The target is a dsDNA nuclease domain-containing protein from Acinetobacter, and the binder is a 68-residue minibinder.

Target sequence: MLKDNIKPTAIPYKGYDYQTLFGVSILADWLNFPDKYQKVLFEATDDTADTPQALDDVICVGKDNKYDYYQVKYSPSPEKTENEFTWKWLLSHKTARSRSILKKTYDAYKQIPIDQINSINLVTNKRLARDVEPCFQGTSYLQFDLIPTDIQDEIIKQLGS
Starting binder sequence: MTLIIKVKFPNSEIEVFVDDDGNVYIDVEIKDASYEERQQVLATVIEIIGEIKSDPDIKNKRIEITIN

A model of the two together, with the target as the first chain:
């Protein structure tokens, strides 16, 4: 069975972007495990998309009607220090009215009925910066209590609660 | 709801619909398809997604995929 699993690299590509390749991995997994989902949503680029669209790059709906939401962020040179997953990358915003990646994700999360959510995911090929990596402790989950106090304060300030 | 693409394989079928709001629905039926056929189905779905994303006349907000 496992030797016959469909793999994303076995599919001929036409130079598709990183978000599409992530979606391919989801669909390949679904074809190998047909009971996993009832449907999967891909969001086309929409010039009129509003804030709730920040968690809609890929959405998977399980058989239990719980949703996995994925936002996909691609780095073209993930090994370079300037392209790492940093606190600045997560929390910066260009103007007082613009929102960081974290704030956009949180605002979208708040608009989704809580009983519908199975997971909220940020998908990236970025490496964790040296001052970020310890806060994950080798997992895929950011542990708030391990974040430096000044960064914690900024997170709380941006999320407003 | 308008059917715009239909692709038939020995043990599988893909149908693509567009609704009045421009949302796209890709319905895949698979029954006992071989590994090679499932690869062909996946490759075809990916090509369809690419065509939908590049078509200026399709005003979609989401592409919904079902596999049964």
């Amino acid at each position: 069975m496992l030797k016959d699993n469909i793999k994303p690299t076995a599919i001929p590509y036409k130079g598709y972007d990183y978000q599409t390749l992530f979606g391919v991995s989801i669909l390949a997994d679904w074809l190998n495990f047909p009971d996993k989902y009832q449907k999967v949503l891909f969001e086309a680029t929409d010039d009129t998309a509003d804030t709730p669209q920040a968690l809609d790059d890929v959405i998977c709906v399980g058989k239990d009607n719980k949703y996995d939401y994925y936002q996909v962020k691609y780095s073209p040179s993930p090994e370079k220090t300037e392209n790492e997953f940093t606190w600045k990358w997560l929390l910066s915003h260009k103007t007082a009215r613009s929102r960081s990646i974290l704030k956009k994700t949180y605002d979208a999360y708040k608009q989704i009925p809580i009983d519908q959510i199975n997971s909220i995911n940020l998908v990236t090929n970025k490496r964790l910066a040296r001052d970020v990596e310890p806060c994950f402790q080798g997992t895929s989950y950011l542990q708030f209590d391990l974040i430096p106090t000044d960064i914690q304060d900024e997170i709380i300030k941006q999320l407003g609660s | 709801m308008t059917l715009i693409i239909k692709v038939k394989f020995p043990n599988s079928e893909i149908e693509v619909f567009v609704d009045d709001d421009g949302n796209v629905y890709i319905d895949v039926e698979i029954k006992d398809a071989s590994y090679e056929e499932r690869q062909q189905v996946l490759a075809t779905v990916i090509e369809i997604i690419g065509e939908i994303k590049s078509d200026p006349d399709i005003k979609n907000k989401r592409i919904e995929i079902t596999i049964n």

Everything said here about structure and binding comes from computation; nothing was measured.

## Trial 1: Q39->N + I67->V

Q39, on the binder's first helix, rested against the target's I6. I67, on the binder's fourth strand, lay against the target's W30 and L31. The first mutant shortened one side chain and trimmed the other.

This pair is predicted to impair binding strongly, so the starting design remained the running best. The mutant had no reliable predicted pose, so its contacts cannot be read. Valine's smaller nonpolar surface against W30 and L31 may have contributed, but the two substitutions were not separated.

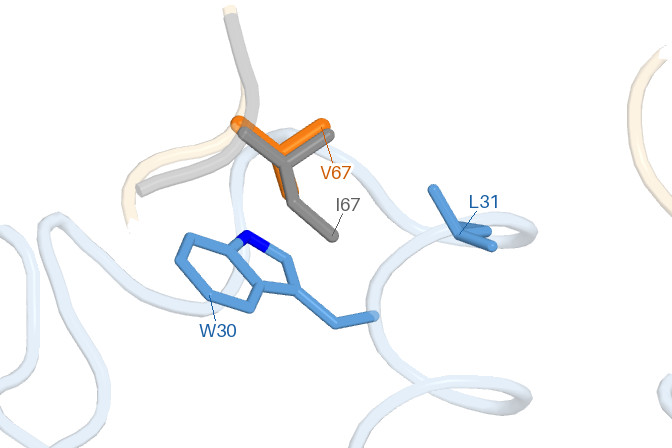
I67->V on the binder, with the old side chain in gray, the new one in orange and the target's W30 and L31 in blue. These views use one predicted model apiece and draw its polar contacts as dashes; a bond that most other predictions lack is treated as absent in the text.

## Trial 2: R38->L + K61->H + R62->K + I65->W

In the running best, R38 on the helix packed against the target's I6, and K61, in the loop before strand 4, lay against D46. R62, in the same loop, only grazed the target, around L41 to E43, D56 and I59. I65 on strand 4 sat against L27 and F42 and paired backbone to backbone with V40.

Binding is predicted to be strongly impaired, and the mutant was dropped. Again no dependable pose emerged. One possibility is that tryptophan was too large for the place I65 held, though any of the four could be responsible.

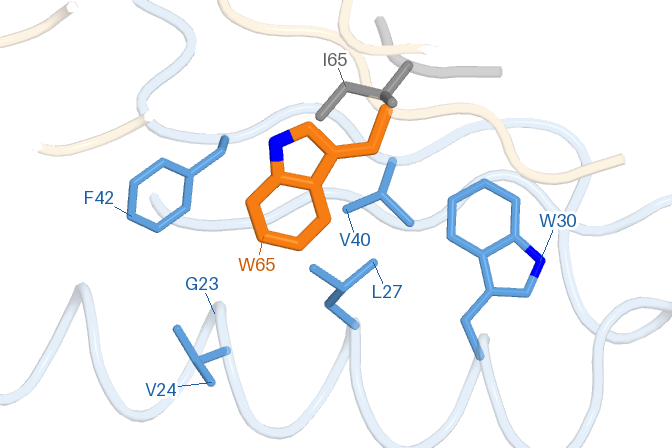
I65->W on the binder, shown with the target's G23, V24, L27, W30, V40 and F42.

## Trial 3: Q39->I

This substitution stood alone, replacing the polar Q39 beside the target's I6 with a nonpolar side chain.

It is predicted to leave binding about unchanged, and the running best stayed in place. I39 made no lasting contact with the target, and neighboring R38 no longer packed against I6. The nonpolar side chain probably gained nothing because it found no stable partner.

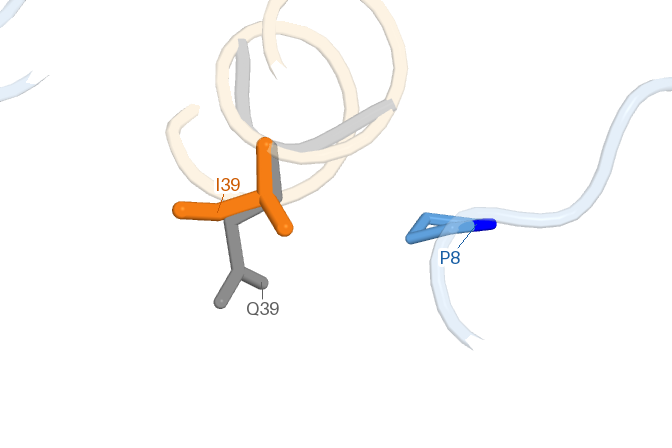
Q39->I, with the old binder laid onto the new pose and the target's P8 drawn.

## Trial 4: K8->L + E64->V + I65->A + T66->V

K8, on strand 1, had no steady target contact. The other three sit side by side on strand 4: E64 lay against the target's K39 and L41, I65 against L27 and F42 while pairing with V40, and T66 against K39.

The mutant is predicted to impair binding, and it was not kept. Its pose was too uncertain to show new contacts. Alanine offers less nonpolar surface than isoleucine to L27 and F42, which may be part of the cause, but the substitutions came together.

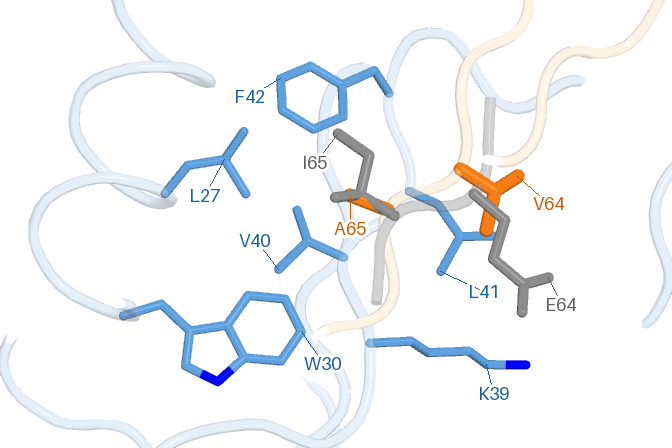
I65->A and E64->V on the binder, shown with the target's L27, W30, K39, V40, L41 and F42.

## Trial 5: I46->W + R62->D

I46, on the helix, packed against the target's Y16 and V24. R62 skimmed L41, F42, E43, D56 and I59, so this substitution put a negative charge where a positive one had faced two acidic residues.

Predicted binding was strongly impaired, and the running best was unchanged. With no trustworthy pose, the contacts are unknown. Repulsion between D62 and the target's E43 and D56 is a plausible factor, although the larger W46 was not tested separately.

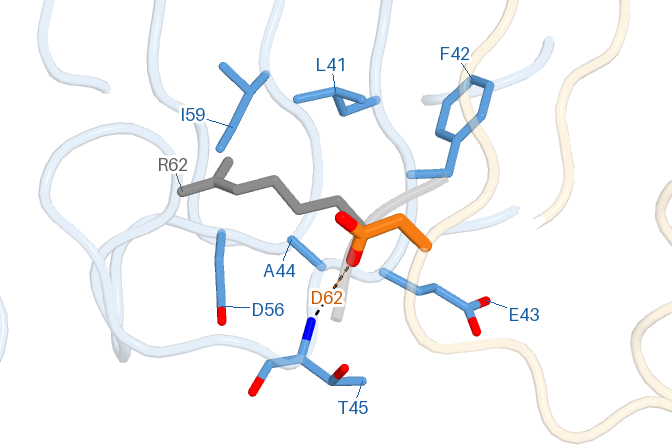
R62->D on the binder, shown with the target's L41, F42, E43, A44, T45, D56 and I59.

## Trial 6: N60->F + R62->Y + I63->V + E64->S

N60, in the loop, touched the target's A44 only lightly, and R62 made its loose contacts around E43. I63, on strand 4, paired backbone to backbone with F42. E64 lay against K39 and L41.

This mutant, too, is predicted to impair binding strongly, and it was set aside. The prediction settled on no clear pose. Losing the negative charge of E64 near the target's K39 may have hurt, but the trial cannot single it out.

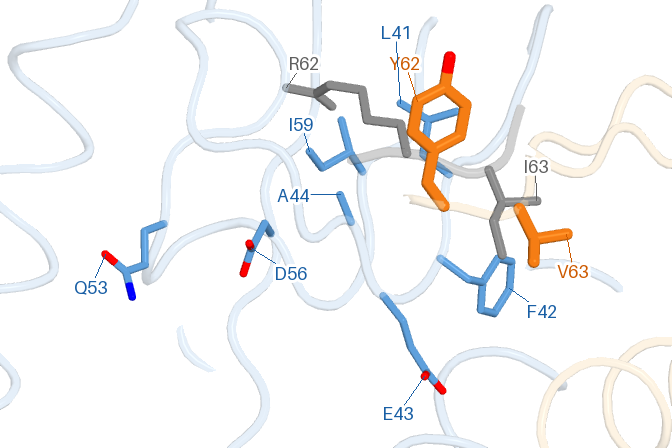
R62->Y and I63->V on the binder, shown with the target's L41, F42, E43, A44, Q53, D56 and I59.

## Trial 7: L42->E

L42, on the helix, sat among the target's I11, L27, A28 and L31. Here it alone was replaced, by a charged glutamate.

The substitution is predicted to impair binding strongly, and the running best stood. No firm pose was available, but the likely reason is simple: a negative charge is a poor match for a wholly nonpolar group of neighbors.

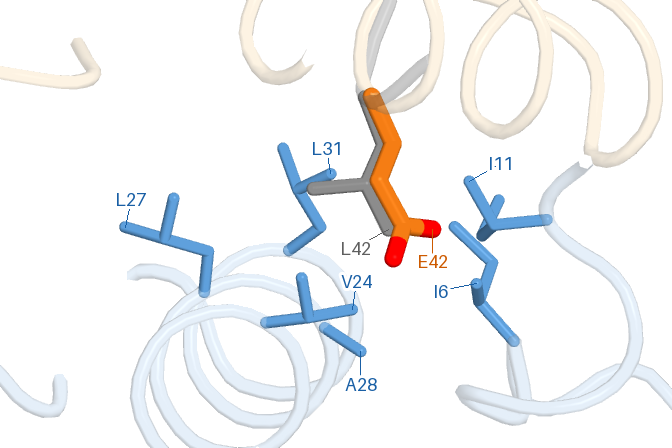
L42->E, with the mutant laid onto the earlier pose and the target's I6, I11, V24, L27, A28 and L31 drawn.

## Trial 8: V45->L + K53->R

V45, on the helix, just brushed the target's L27. K53, near the helix's end, hydrogen-bonded to T20.

Together these substitutions are predicted to improve binding, and the mutant became the running best. R53 kept the bond to T20 and added packing and a salt bridge with the target's E43, while L42 now also reached V24. L45 had no lasting contact of its own. The added charge pairing at E43 probably helped, though V45->L was not isolated.

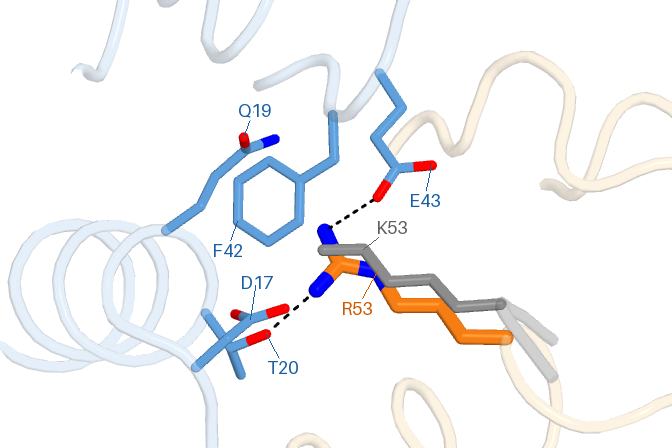
K53->R on the binder, shown with the target's D17, Q19, T20, F42 and E43.

## Trial 9: I58->L + K61->R

Both positions lie in the loop before strand 4. I58 had no steady target contact, and K61 lightly touched E43 and T45.

The pair is predicted to improve binding, and it was carried forward. L58 still made no steady contact, and R61 only brushed F42 and A44. Elsewhere, R62 came to pack against the target's E43, while L42 lost V24. These modest shifts do not clearly explain the gain.

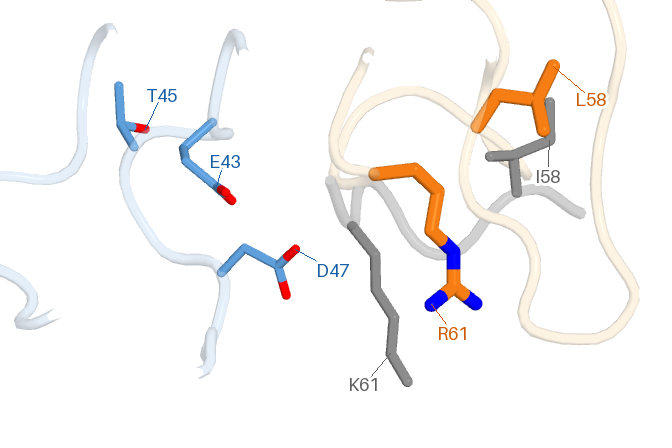
K61->R and I58->L on the binder, shown with the target's E43, T45 and D47.

## Trial 10: I5->A + N23->A + I30->F + I63->L

I5 on strand 1 and N23 on strand 3 had no steady target contact. I30, also on strand 3, grazed L31, and I63 paired through its backbone with F42.

This mutant is predicted to improve binding, and it replaced the running best. F30 now packed against the target's L31, and L63 against F42 with its backbone pairing intact. I46 gained Y13, R62 gained L41 and I65 gained V40, while R62 lost a salt bridge with E43. The extra nonpolar contact probably outweighed that loss, but no single substitution can take the credit.

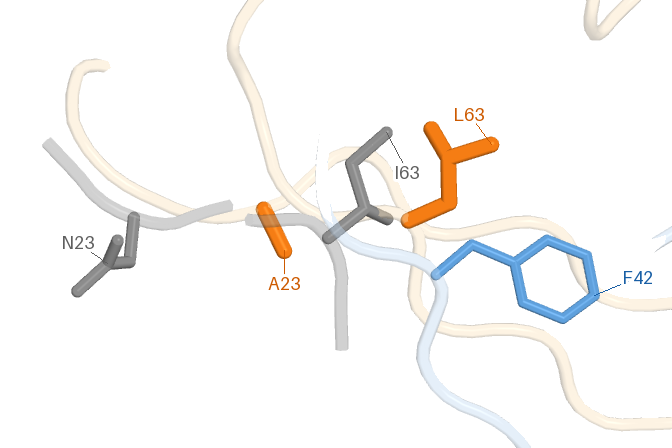
I63->L and N23->A on the binder, shown with the target's F42.

## Trial 11: F9->L

F9, on strand 1, had no steady contact with the target, and it was the only residue replaced.

The substitution is predicted to improve binding, and it was kept. L9 did not touch the target steadily either. Instead, three helix residues gained contacts: R38 with L31, L45 with L27 and I46 with I11. The effect therefore looks indirect, and the contacts do not show how it arose.

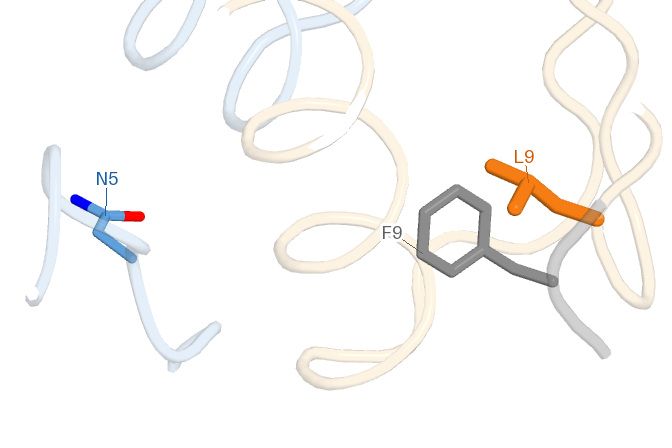
F9->L on the binder, shown with the target's N5.

## Trial 12: R61->K + I65->V + T66->V + I67->Q

R61 brushed the target's F42 and A44. On strand 4, I65 packed against L27, V40 and F42 and paired with V40's backbone, T66 skimmed W30, Q38 and K39, and I67 lay against W30 and L31.

Binding is predicted to be strongly impaired, so the mutant was rejected. The whole pose shifted. V65 kept L27 and the V40 pairing but exchanged F42 for W30; V66 packed against K39, and K61 grazed E43. Q67 held W30 and hydrogen-bonded to P34's backbone, yet lost L31. Contacts from R38 to N32, L45 to L27 and I49 to F42 also vanished. A polar side chain at 67 probably suited this nonpolar site poorly, though the trial does not isolate it.

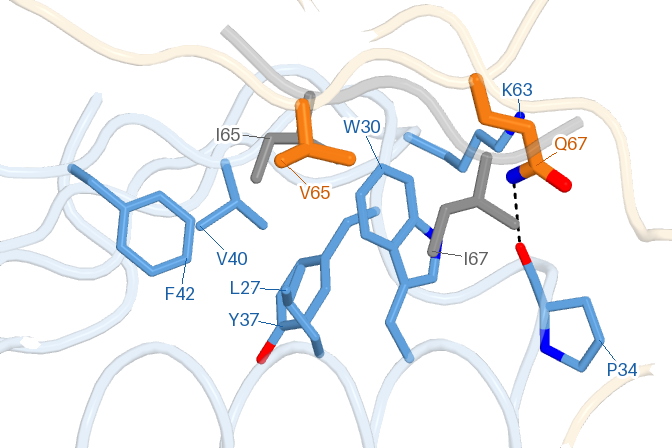
I65->V and I67->Q on the binder, shown with the target's L27, W30, P34, Y37, V40, F42 and K63.

## Trial 13: L42->V + R62->N

L42 now packed against the target's I6, L27, A28 and L31, and R62 against L41 and E43.

The pair is predicted to impair binding, and the running best was retained. V42 kept only A28. N62 did hydrogen-bond to E43 and to A44's backbone, but I46 lost its backbone hydrogen bond to Y16, R53 its bond to F42's backbone and I65 its packing on V40. The likeliest reason is that the smaller valine filled less of the nonpolar site, with N62's share unresolved.

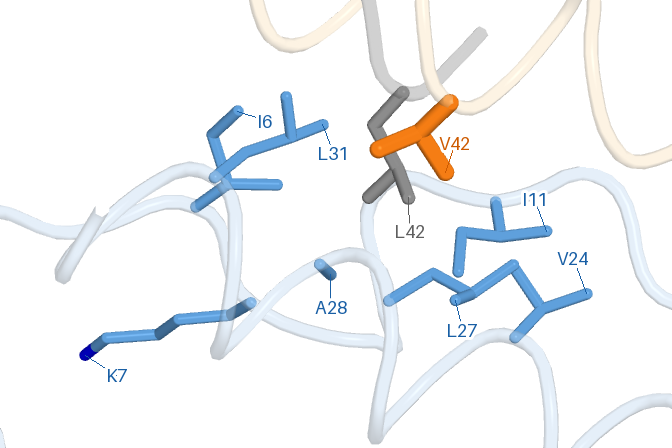
L42->V on the binder, shown with the target's I6, K7, I11, V24, L27, A28 and L31.

## Trial 14: F30->W

F30, on strand 3, packed against the target's L31. This lone substitution exchanged one aromatic side chain for a larger one.

Predicted binding was about the same, and F30 was retained. The binder's new W30 kept L31 and added P34. Both side chains are large and aromatic, which may be why they performed alike.

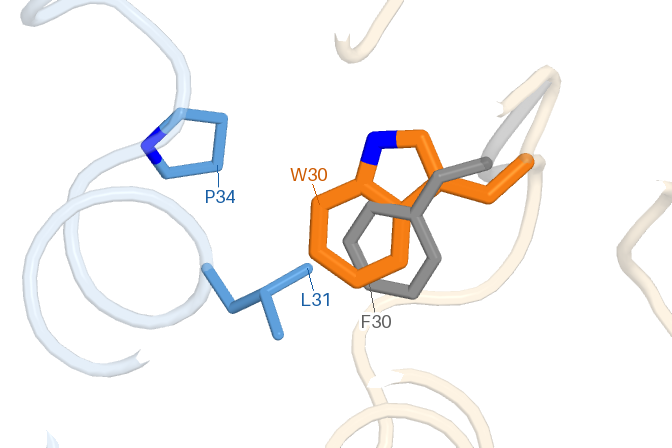
F30->W on the binder, shown with the target's L31 and P34.

## Trial 15: L42->I + G50->K + R53->L + R62->Q

L42 held its four nonpolar neighbors, and G50, further along the helix, brushed Y16. R53 hydrogen-bonded to the backbone of the target's F42 and E43 and packed against A44. R62 lay against L41 and E43.

The mutant is predicted to impair binding strongly, and it was discarded. Its pose was too unsure to interpret. Removing two positive charges near E43 may have contributed, but four substitutions changed at once.

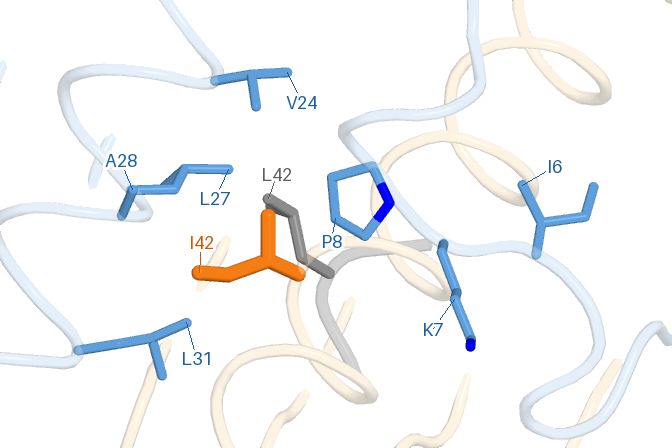
L42->I on the binder, shown with the target's I6, K7, P8, V24, L27, A28 and L31.

## Trial 16: L63->Q

L63, on strand 4, packed against the target's F42 and paired with its backbone. It alone was changed, to a polar side chain of similar length.

The substitution is predicted to impair binding strongly, and it was not adopted. No dependable pose remained. Glutamine probably suits the nonpolar face of F42 less well than leucine.

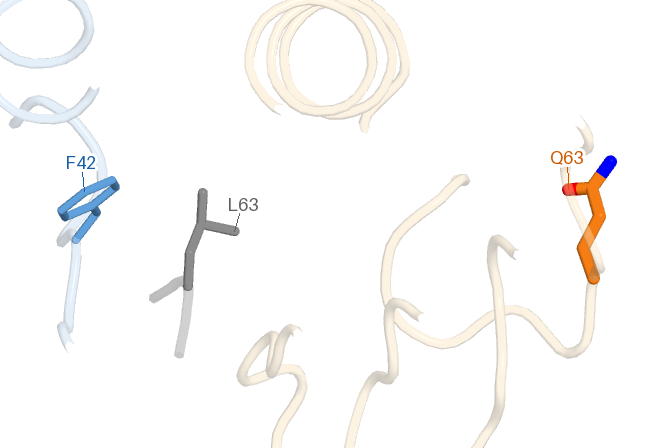
L63->Q, with the mutant laid onto the earlier pose and the target's F42 drawn.

## The resulting design

The best design was the mutant from trial 11, which combines the substitutions of trials 8 through 11. It is predicted to bind far better than the start, with a confidently modelled interface.

Final binder sequence: MTLIAKVKLPNSEIEVFVDDDGAVYIDVEFKDASYEERQQVLATLIEIIGEIRSDPDLKNRRLEITIN

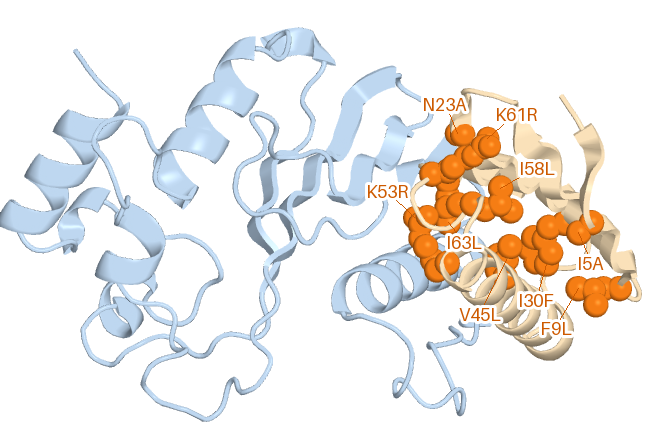
The whole final complex, with the target in pale blue, the binder in pale orange and the side chains that differ from the start as orange spheres.

## What this target wants from a binder

The predictions favor a nonpolar helix face set against the target's I6, I11, V24, L27, A28 and L31. Position 42 is central and favors leucine: glutamate alone was strongly unfavorable, while valine and isoleucine failed only in combinations. I46 and L45 support the same face. Position 39 matters less, since isoleucine there changed little.

Strand 4 favors nonpolar side chains at 63, 65 and 67, facing F42, L27, V40, W30 and L31. Glutamine at 63 failed alone; the evidence at 65 and 67 comes from combinations. Position 30 favors a large aromatic, with phenylalanine and tryptophan about equal.

Near the target's E43, arginine at 53 and 62 looks suitable, and E64 suits K39, though none of these was isolated. The predictions advise against charged or polar side chains in the nonpolar sites and, more tentatively, against negative charge near E43. Positions away from the interface still deserve attention: F9->L helped without steady target contact.